# Reading an antibody interface around an arginine

An arginine near the end of the target chain offers a binder a long, positively charged side chain that can form salt bridges, donate hydrogen bonds and lie against aromatic rings. It belongs to a TrkA C-terminal domain-containing protein from Phascolarctobacterium succinatutens, and our binder is an antibody Fv. All structures and outcomes here are model predictions, and none has been measured.

Target sequence: LLEGAQAEALEIIVGAGSYVDGMARKDMDLPPECLLCAIVRDNEAYIPNGNTVLHANDRVILFIKSEFSKKAVPLFEGRGE

Starting design: VH: EVQLVESGGVLVKPGGSLKLSCAASGFTFSKYAMSWVRQTPEKRLEWVATIETDGDKTYYTDDVKGRFTVSRDNARNNLFLQMSHLRSEDTGIYYCSRYGKHNVFEFWGRGTTLTVSS VL: DIQMTQSPTSLSVSVGETVTITCRISENLFGGLAWYQQKEGKSPQLLVYATKKLADGVPSRFSGSGSGTQYSLKINSLQSEDFGNYYCQHDYLGTLTFGGGTKVEIK

Co-folded model of the target and the binder:
Amino acid sequence: LLEGAQAEALEIIVGAGSYVDGMARKDMDLPPECLLCAIVRDNEAYIPNGNTVLHANDRVILFIKSEFSKKAVPLFEGRGE
Amino acid sequence: EVQLVESGGVLVKPGGSLKLSCAASGFTFSKYAMSWVRQTPEKRLEWVATIETDGDKTYYTDDVKGRFTVSRDNARNNLFLQMSHLRSEDTGIYYCSRYGKHNVFEFWGRGTTLTVSS
Amino acid sequence: DIQMTQSPTSLSVSVGETVTITCRISENLFGGLAWYQQKEGKSPQLLVYATKKLADGVPSRFSGSGSGTQYSLKINSLQSEDFGNYYCQHDYLGTLTFGGGTKVEIK
């Protein structure tokens, strides 16, 4: 009876200089169980597609299996602008 | 037009201390994380340290934790690496680099050579 | 700990030949891989980021590819200025790691 998977919805602010900063969704090498559900930019929510480019300070909503969050979350965190 | 110029590398005995400097120009220094990367005599590249834009977060490779301190002066566009308890394994060319988008070292300085030898 | 193994360690090639350098990684990676070139007596320079994107000013004879545990840098029709050392690099969980390097030298 176990689905076995725990999943979580995360809100992350895209860090300046992060892996995803300036990158189109289709070009991102994300874990397969990581879904970019929404972007909040300038107080408006958008549903991304493959051509959508993330920018620093975007608020993104990820849906991800918990086992992959350790590898995925750092891709959105920046160490600078 | 990005320029990074390292200085301060000299011959030092094991156990010694030294501070490296990197002068940056051609970009808004305070907007970028900065890194030190070294190259061993065997030509291996090793990341040493990274400092975030305002200096409040620093990261180090395990080998140098507790011995090296990275710091920056945003008003004067300088990056520093304070090194202590130097070992022969610290010998190499030390590069200052602008840490860029996609977790890469976008621009590299000319390097300054540190030799740790008896 | 992640291991990154470049192969070959060295190549002797002639101008005009096509070169492939491989970087193998002990675990599946995410977030792409970078390649650097270091010419004799010079500092390293970024060639490729995000696995396949060329840095500004890099000639189109260079290309990157790969995913998961295996990545490649290809140089089509190598030119005399392409001799030197090549390094792969990745950020794995906050630790920045380089491959051991590949020396490309004239035959």

H: and L: mark the binder's heavy and light chains, and unprefixed residues are the target's. Numbering runs sequentially along each chain, without an antibody numbering scheme.

The arginine, R79, starts out surrounded by H:A33, H:Y59, H:Y99, L:D91 and L:G94. CDR-H3 meets the target loop around Y19, while CDR-L1 spans the stretch from D29 to P32 and the helix carrying K71. Each variant is made from the running best, initially the starting design, and compared with it.

## 1. H:Y59I + L:G32S

Q: Does H:Y59I + L:G32S make a better binder than the running best?

A: No, it is predicted to be far poorer. H:Y59 in CDR-H2 lies against R79, and L:G32 in CDR-L1 grazes Y19 and D29. The variant cannot be placed reliably, so losing the ring and enlarging the glycine both remain suspects.

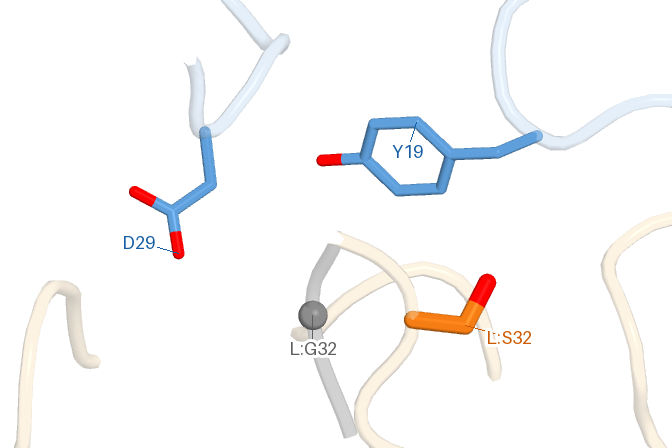
L:G32S beside Y19 and D29, with the old side chain gray, the new one orange and target residues blue. These views use one predicted model apiece and draw its polar contacts as dashes; the text counts only contacts that most of the models share.

## 2. H:Y99P + L:F30S

Q: Is H:Y99P + L:F30S harmful or helpful to the complex?

A: Harmful, the model predicts. Two aromatic rings disappear: H:Y99 in CDR-H3 rests on R79, and L:F30 in CDR-L1 covers D29, L30, P31, P32 and K71. No dependable pose emerges, but proline and serine probably replace little of that surface.

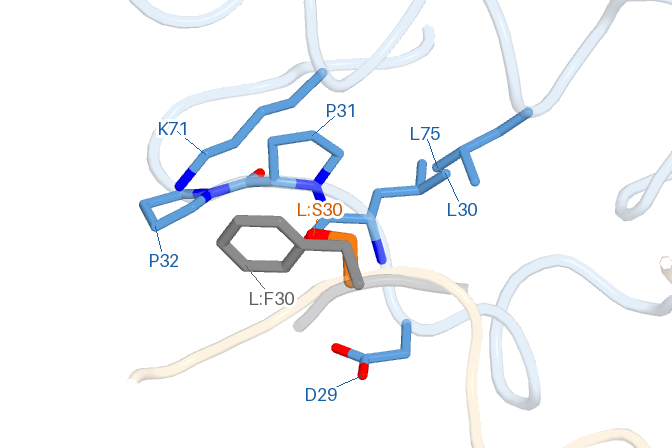
L:F30S with D29, L30, P31, P32, K71 and L75.

## 3. H:H102N + H:F105L

Q: Does H:H102N + H:F105L weaken or strengthen the binder's grip?

A: It strengthens the predicted grip. In CDR-H3, H:H102 touches Y19 and M23 and hydrogen-bonds to the Y19 backbone. Asparagine gives up M23, keeps Y19 and adds backbone bonds with G17 and S18, while H:N103 also bonds to G17.

A compact amide may suit this exposed backbone enough to offset the loss of the salt bridge between H:K101 and D21. Position H:105 makes no lasting contact either way, though an indirect effect is possible. Both substitutions enter the running best.

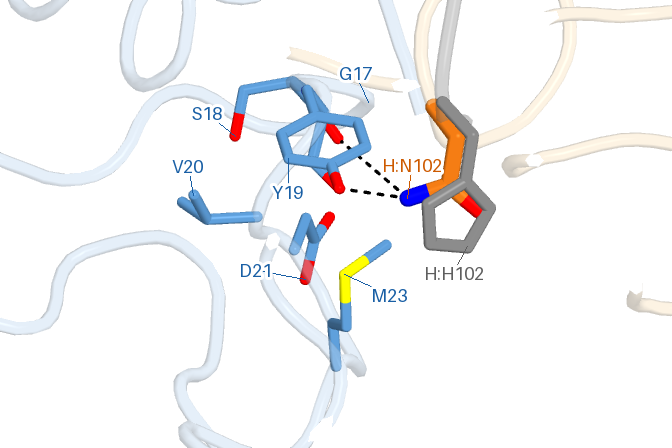
H:H102N with G17, S18, Y19, V20, D21 and M23.

## 4. L:G31R + L:G32N

Q: Is the L:G31R + L:G32N version a better binder?

A: No, it is predicted to be poorer. L:G31 bonds to D29 through its backbone. Arginine abandons D29 for P74 and L75, and L:N32 settles against Y19. Meanwhile H:N102 and H:N103 lose bonds to S18 and G17, suggesting that bulk in CDR-L1 disturbs the neighboring CDR-H3.

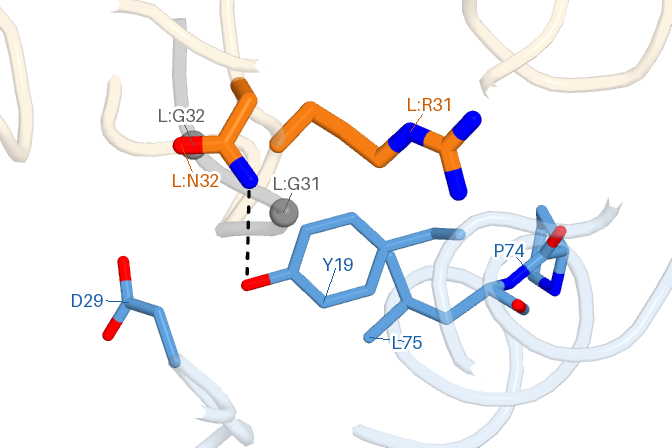
L:G31R + L:G32N with Y19, D29, P74 and L75.

## 5. H:G100V + L:F30Y

Q: Does H:G100V + L:F30Y help or harm the complex?

A: Neither; the prediction is roughly neutral. Valine at H:100 in CDR-H3 only skims G17, as glycine does. Tyrosine at L:30 loses the phenylalanine's contact with F68 but still covers D29 through P32 and K71, so the ring seems to do much the same job. The running best stands.

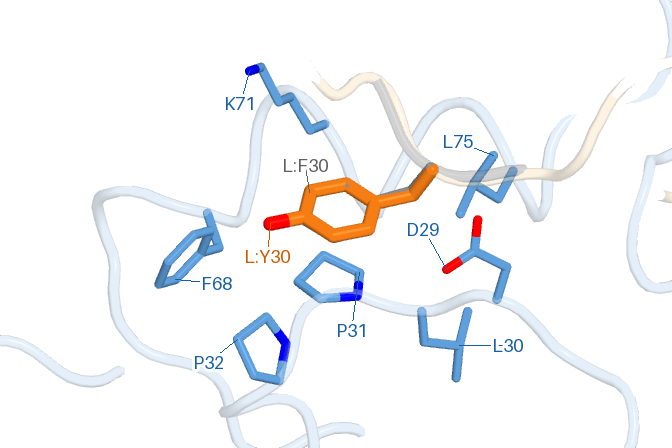
L:F30Y with D29, L30, P31, P32, F68, K71 and L75.

## 6. L:L29Y + L:G32L

Q: Does L:L29Y + L:G32L tighten or loosen the hold on the target?

A: It greatly loosens the predicted hold. These CDR-L1 positions have only faint contacts, L:L29 with K71 and L:G32 with Y19, yet enlarging both leaves no trustworthy pose. A residue with little contact may still shape its loop or have no room to grow.

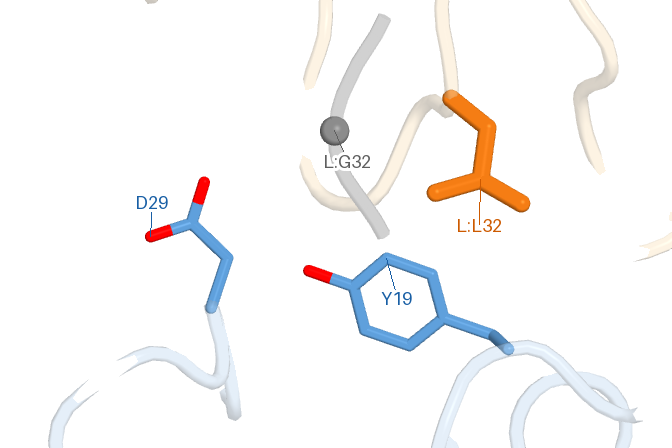
L:G32L with Y19 and D29.

## 7. H:K31T + L:L93Y

Q: Does H:K31T + L:L93Y outdo the running best?

A: No, they are predicted to be on par, and the running best stays. H:31 in CDR-H1 bonds to E81 backbone to backbone, which threonine can do as well as lysine. In CDR-L3, L:L93 touches P74, and tyrosine extends that contact to K70 with no evident net benefit.

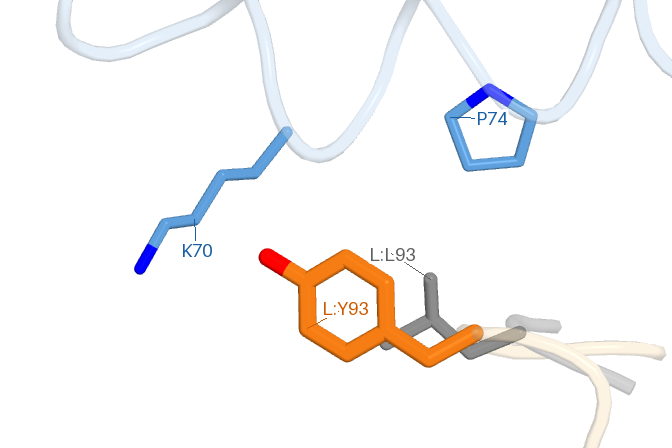
L:L93Y with K70 and P74.

## 8. L:D91E + L:L93G

Q: Is L:D91E + L:L93G harmful or helpful?

A: Helpful, by prediction. In CDR-L3, glutamate keeps the aspartate's salt bridge with R79, while glycine merely brushes P74, where leucine rested, and R79. The arginine gains a salt bridge from H:E52 and a hydrogen bond from H:Y59.

A longer acid and a more flexible loop may let R79 settle between the chains, though we cannot apportion the credit. Both substitutions join the running best.

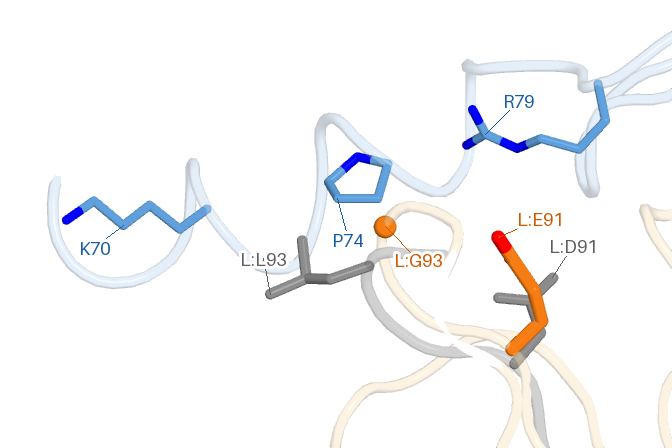
L:D91E + L:L93G with K70, P74 and R79.

## 9. L:N28D + L:F30V

Q: Does L:N28D + L:F30V weaken or strengthen the grip?

A: It weakens the modelled grip. L:N28 in CDR-L1 hydrogen-bonds to K71 through its backbone, whereas aspartate hardly meets that lysine despite its opposite charge. Valine at L:30 retains P31 and K71 but loses D29, L30, P32 and F68. It is hydrophobic but probably too small for this broad patch.

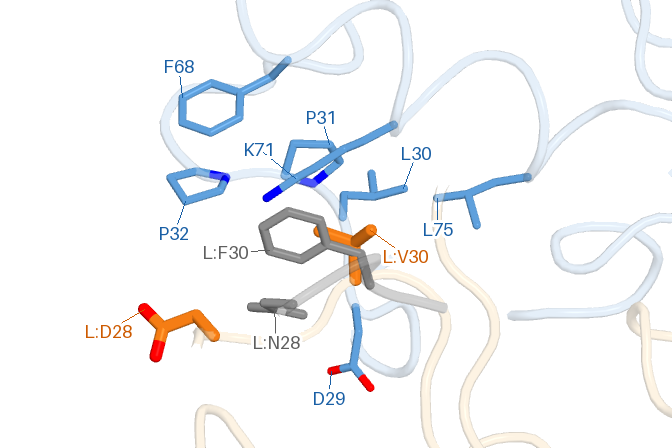
L:N28D + L:F30V with D29, L30, P31, P32, F68, K71 and L75.

## 10. H:G100H + H:N103Q

Q: Does H:G100H + H:N103Q give us a better binder?

A: No, the model expects a poorer one. Histidine at H:100 still only grazes G17. H:N103 bonds to the backbones of G17, E77 and R79, and glutamine trades these for contact with Y19. The longer side chain may fit badly between these target loops, although the histidine could contribute too.

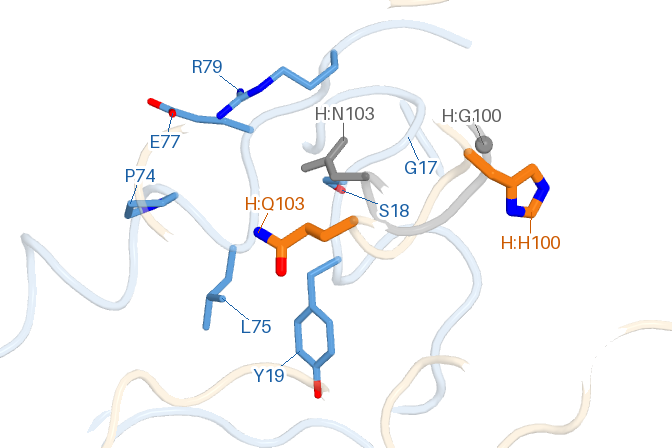
H:G100H + H:N103Q with G17, S18, Y19, P74, L75, E77 and R79.

## 11. H:N102H + L:F30W

Q: Does the complex gain or suffer from H:N102H + L:F30W?

A: It is predicted to suffer. Histidine at H:102 regains M23 and bonds to the D21 backbone, but loses the asparagine's bond to S18. Tryptophan at L:30 keeps most of the patch except F68, and neighboring L:N28 lets go of K71. The result agrees with variant 3 in pointing to asparagine, but the larger ring may also be responsible.

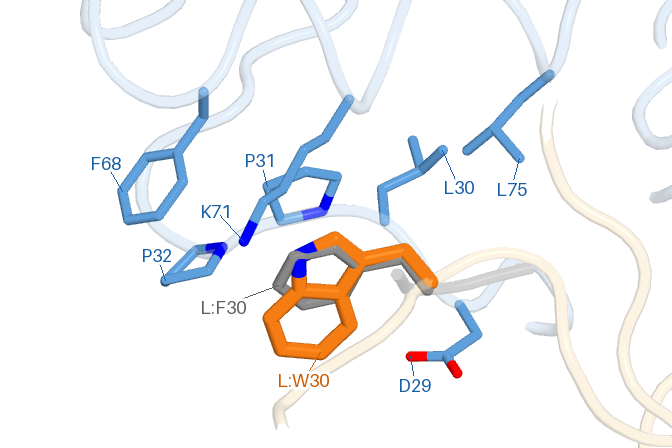
L:F30W with D29, L30, P31, P32, F68, K71 and L75.

## 12. L:G32Q + L:G93D

Q: Is the grip stronger or weaker with L:G32Q + L:G93D?

A: Much weaker, in the model. Glutamine at L:32 presses against Y19 and L75, where glycine only skimmed Y19, and aspartate at L:93 loses the faint contacts with P74 and R79. H:N103 parts from G17 and H:K31 loses its bond to E81. Filling the space at L:32 may again be unsettling the heavy chain.

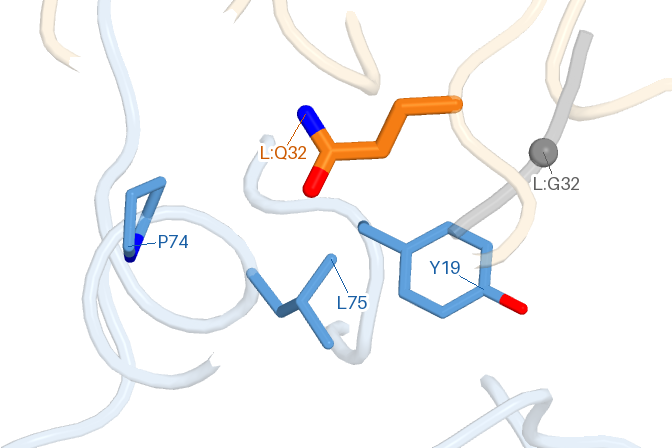
L:G32Q with Y19, P74 and L75.

## 13. H:N103K + L:G93D

Q: Is H:N103K + L:G93D a better binder than the running best?

A: No, it is computed to be poorer. Lysine at H:103 keeps the backbone bonds to G17 and E77 and reaches S18 and P74, but brings its positive charge close to R79. Aspartate at L:93, replacing a lightly engaged glycine, lands near the negative E77. Repulsion at either place could explain the decline.

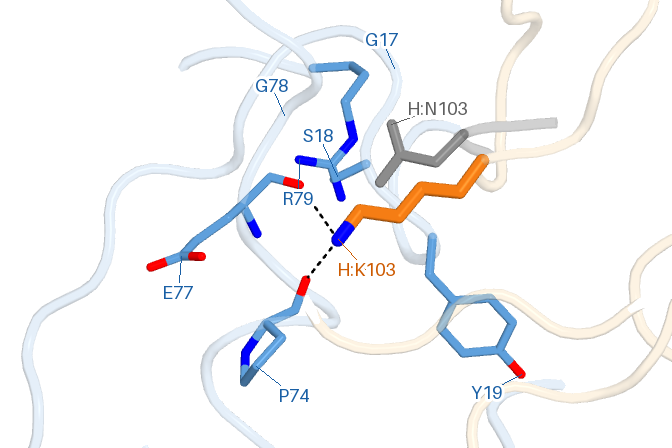
H:N103K with G17, S18, Y19, P74, E77, G78 and R79.

## 14. H:A33D + L:G94E

Q: Is H:A33D + L:G94E helpful or harmful?

A: Very harmful, the model predicts. H:A33 in CDR-H1 lies against R79, and aspartate adds a salt bridge and a backbone bond to it. Glutamate at L:94 in CDR-L3 only brushes R79, like the glycine before it. However, H:E52 and H:Y59 lose their bonds to the arginine. Extra acids may compete for one positive charge and repel each other.

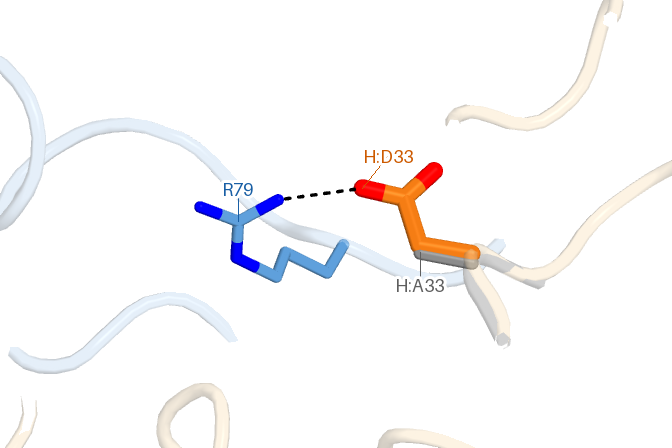
H:A33D with R79, the old binder laid onto the new pose.

## 15. H:A33Q + H:E52D

Q: Does H:A33Q + H:E52D strengthen or weaken the hold?

A: It weakens the predicted hold. Glutamine keeps the alanine's contact with R79 and adds hydrogen bonds to R79 and G78. Yet in CDR-H2, the shorter H:D52 loses the salt bridge to R79, and H:Y59 loses its bond too. Crowding at H:33 or insufficient reach at H:52 could be the cause.

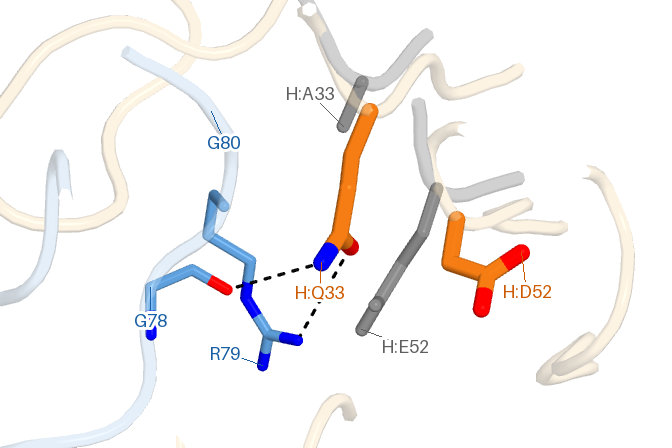
H:A33Q + H:E52D with G78, R79 and G80.

## 16. H:N103A + L:Y92F

Q: Does H:N103A + L:Y92F yield a better binder?

A: Yes, it is predicted to be better. Alanine at H:103 keeps the backbone bond to G17 while giving up those to E77 and R79. In CDR-L3, phenylalanine loses the tyrosine's bond to the K70 backbone, stays against K71 and gains P74.

Elsewhere, H:A33 and H:N102 form backbone-to-backbone bonds with R79 and S18, respectively, although H:Y59 loses its bond to R79. Trimming polar groups may allow a closer fit, but neither substitution is tested alone. Both pass into the running best.

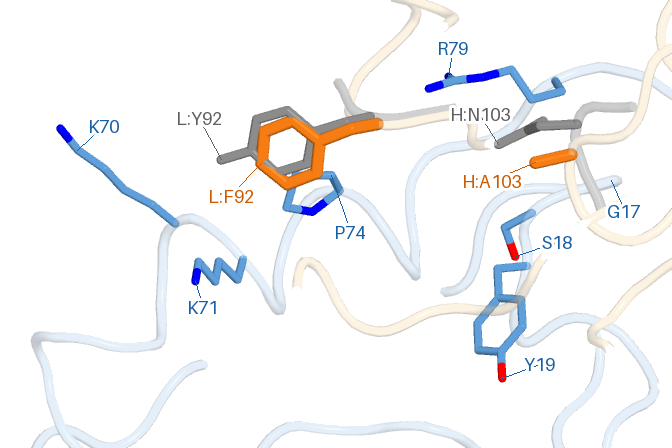
H:N103A + L:Y92F with G17, S18, Y19, K70, K71, P74 and R79.

## 17. H:Y99F + L:F30Y

Q: Does H:Y99F + L:F30Y harm or help the complex?

A: Neither; it is modelled as about neutral. Phenylalanine at H:99 lies against R79 just as tyrosine does, and tyrosine at L:30 again keeps the patch apart from F68. At both positions the ring appears to matter more than the hydroxyl. The running best is unchanged.

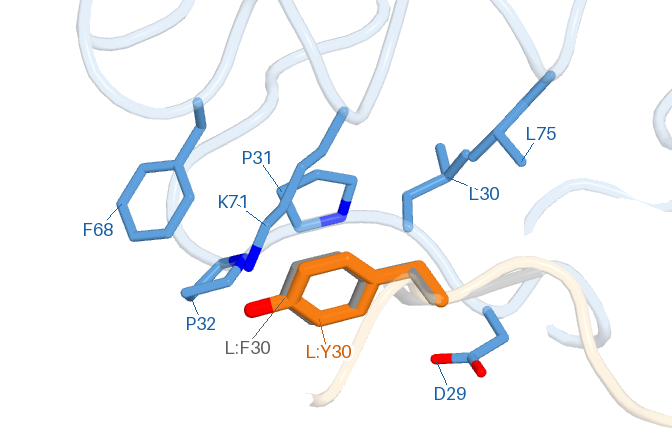
L:F30Y with D29, L30, P31, P32, F68, K71 and L75.

## What this target wants from a binder

The overall best is variant 16, which carries H:H102N + H:N103A + H:F105L + L:D91E + L:Y92F + L:L93G. It is predicted to bind far better than the starting design, and its interface is modelled with confidence.

Final design: VH: EVQLVESGGVLVKPGGSLKLSCAASGFTFSKYAMSWVRQTPEKRLEWVATIETDGDKTYYTDDVKGRFTVSRDNARNNLFLQMSHLRSEDTGIYYCSRYGKNAVLEFWGRGTTLTVSS VL: DIQMTQSPTSLSVSVGETVTITCRISENLFGGLAWYQQKEGKSPQLLVYATKKLADGVPSRFSGSGSGTQYSLKINSLQSEDFGNYYCQHEFGGTLTFGGGTKVEIK

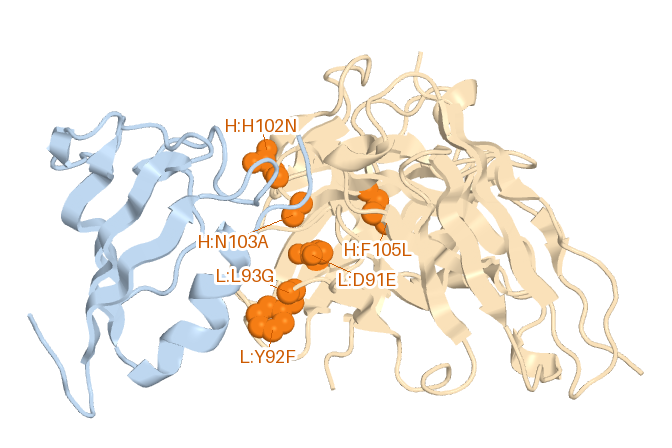
The whole final complex, with the target pale blue, the binder pale orange and side chains that differ from the start as orange spheres.

Because every variant pairs two substitutions, preferences at single positions are inferences. Around R79, the predictions favor an acid at L:91, an aromatic ring at H:99 and a small H:A33, with H:E52 and H:Y59 left as they are. Just beyond it, the H:31 backbone holds E81 and H:Y32 covers G80 and E81.

Along the loop from G17 to D21, they favor backbone hydrogen bonding, with asparagine at H:102 and alanine at H:103. For the patch of P31, P32 and K71, they favor phenylalanine or tyrosine at L:30, flanked by L:E27 and L:N28 on K71 and L:G31 on D29. Phenylalanine at L:92 suits K71 and P74, with glycine beside it at L:93.

The predictions discourage any side chain at L:32, a small one at L:30, a long one at H:103, an acid at L:93 near E77, and further acids crowded around R79. Added contacts count for little here when they displace those already in place.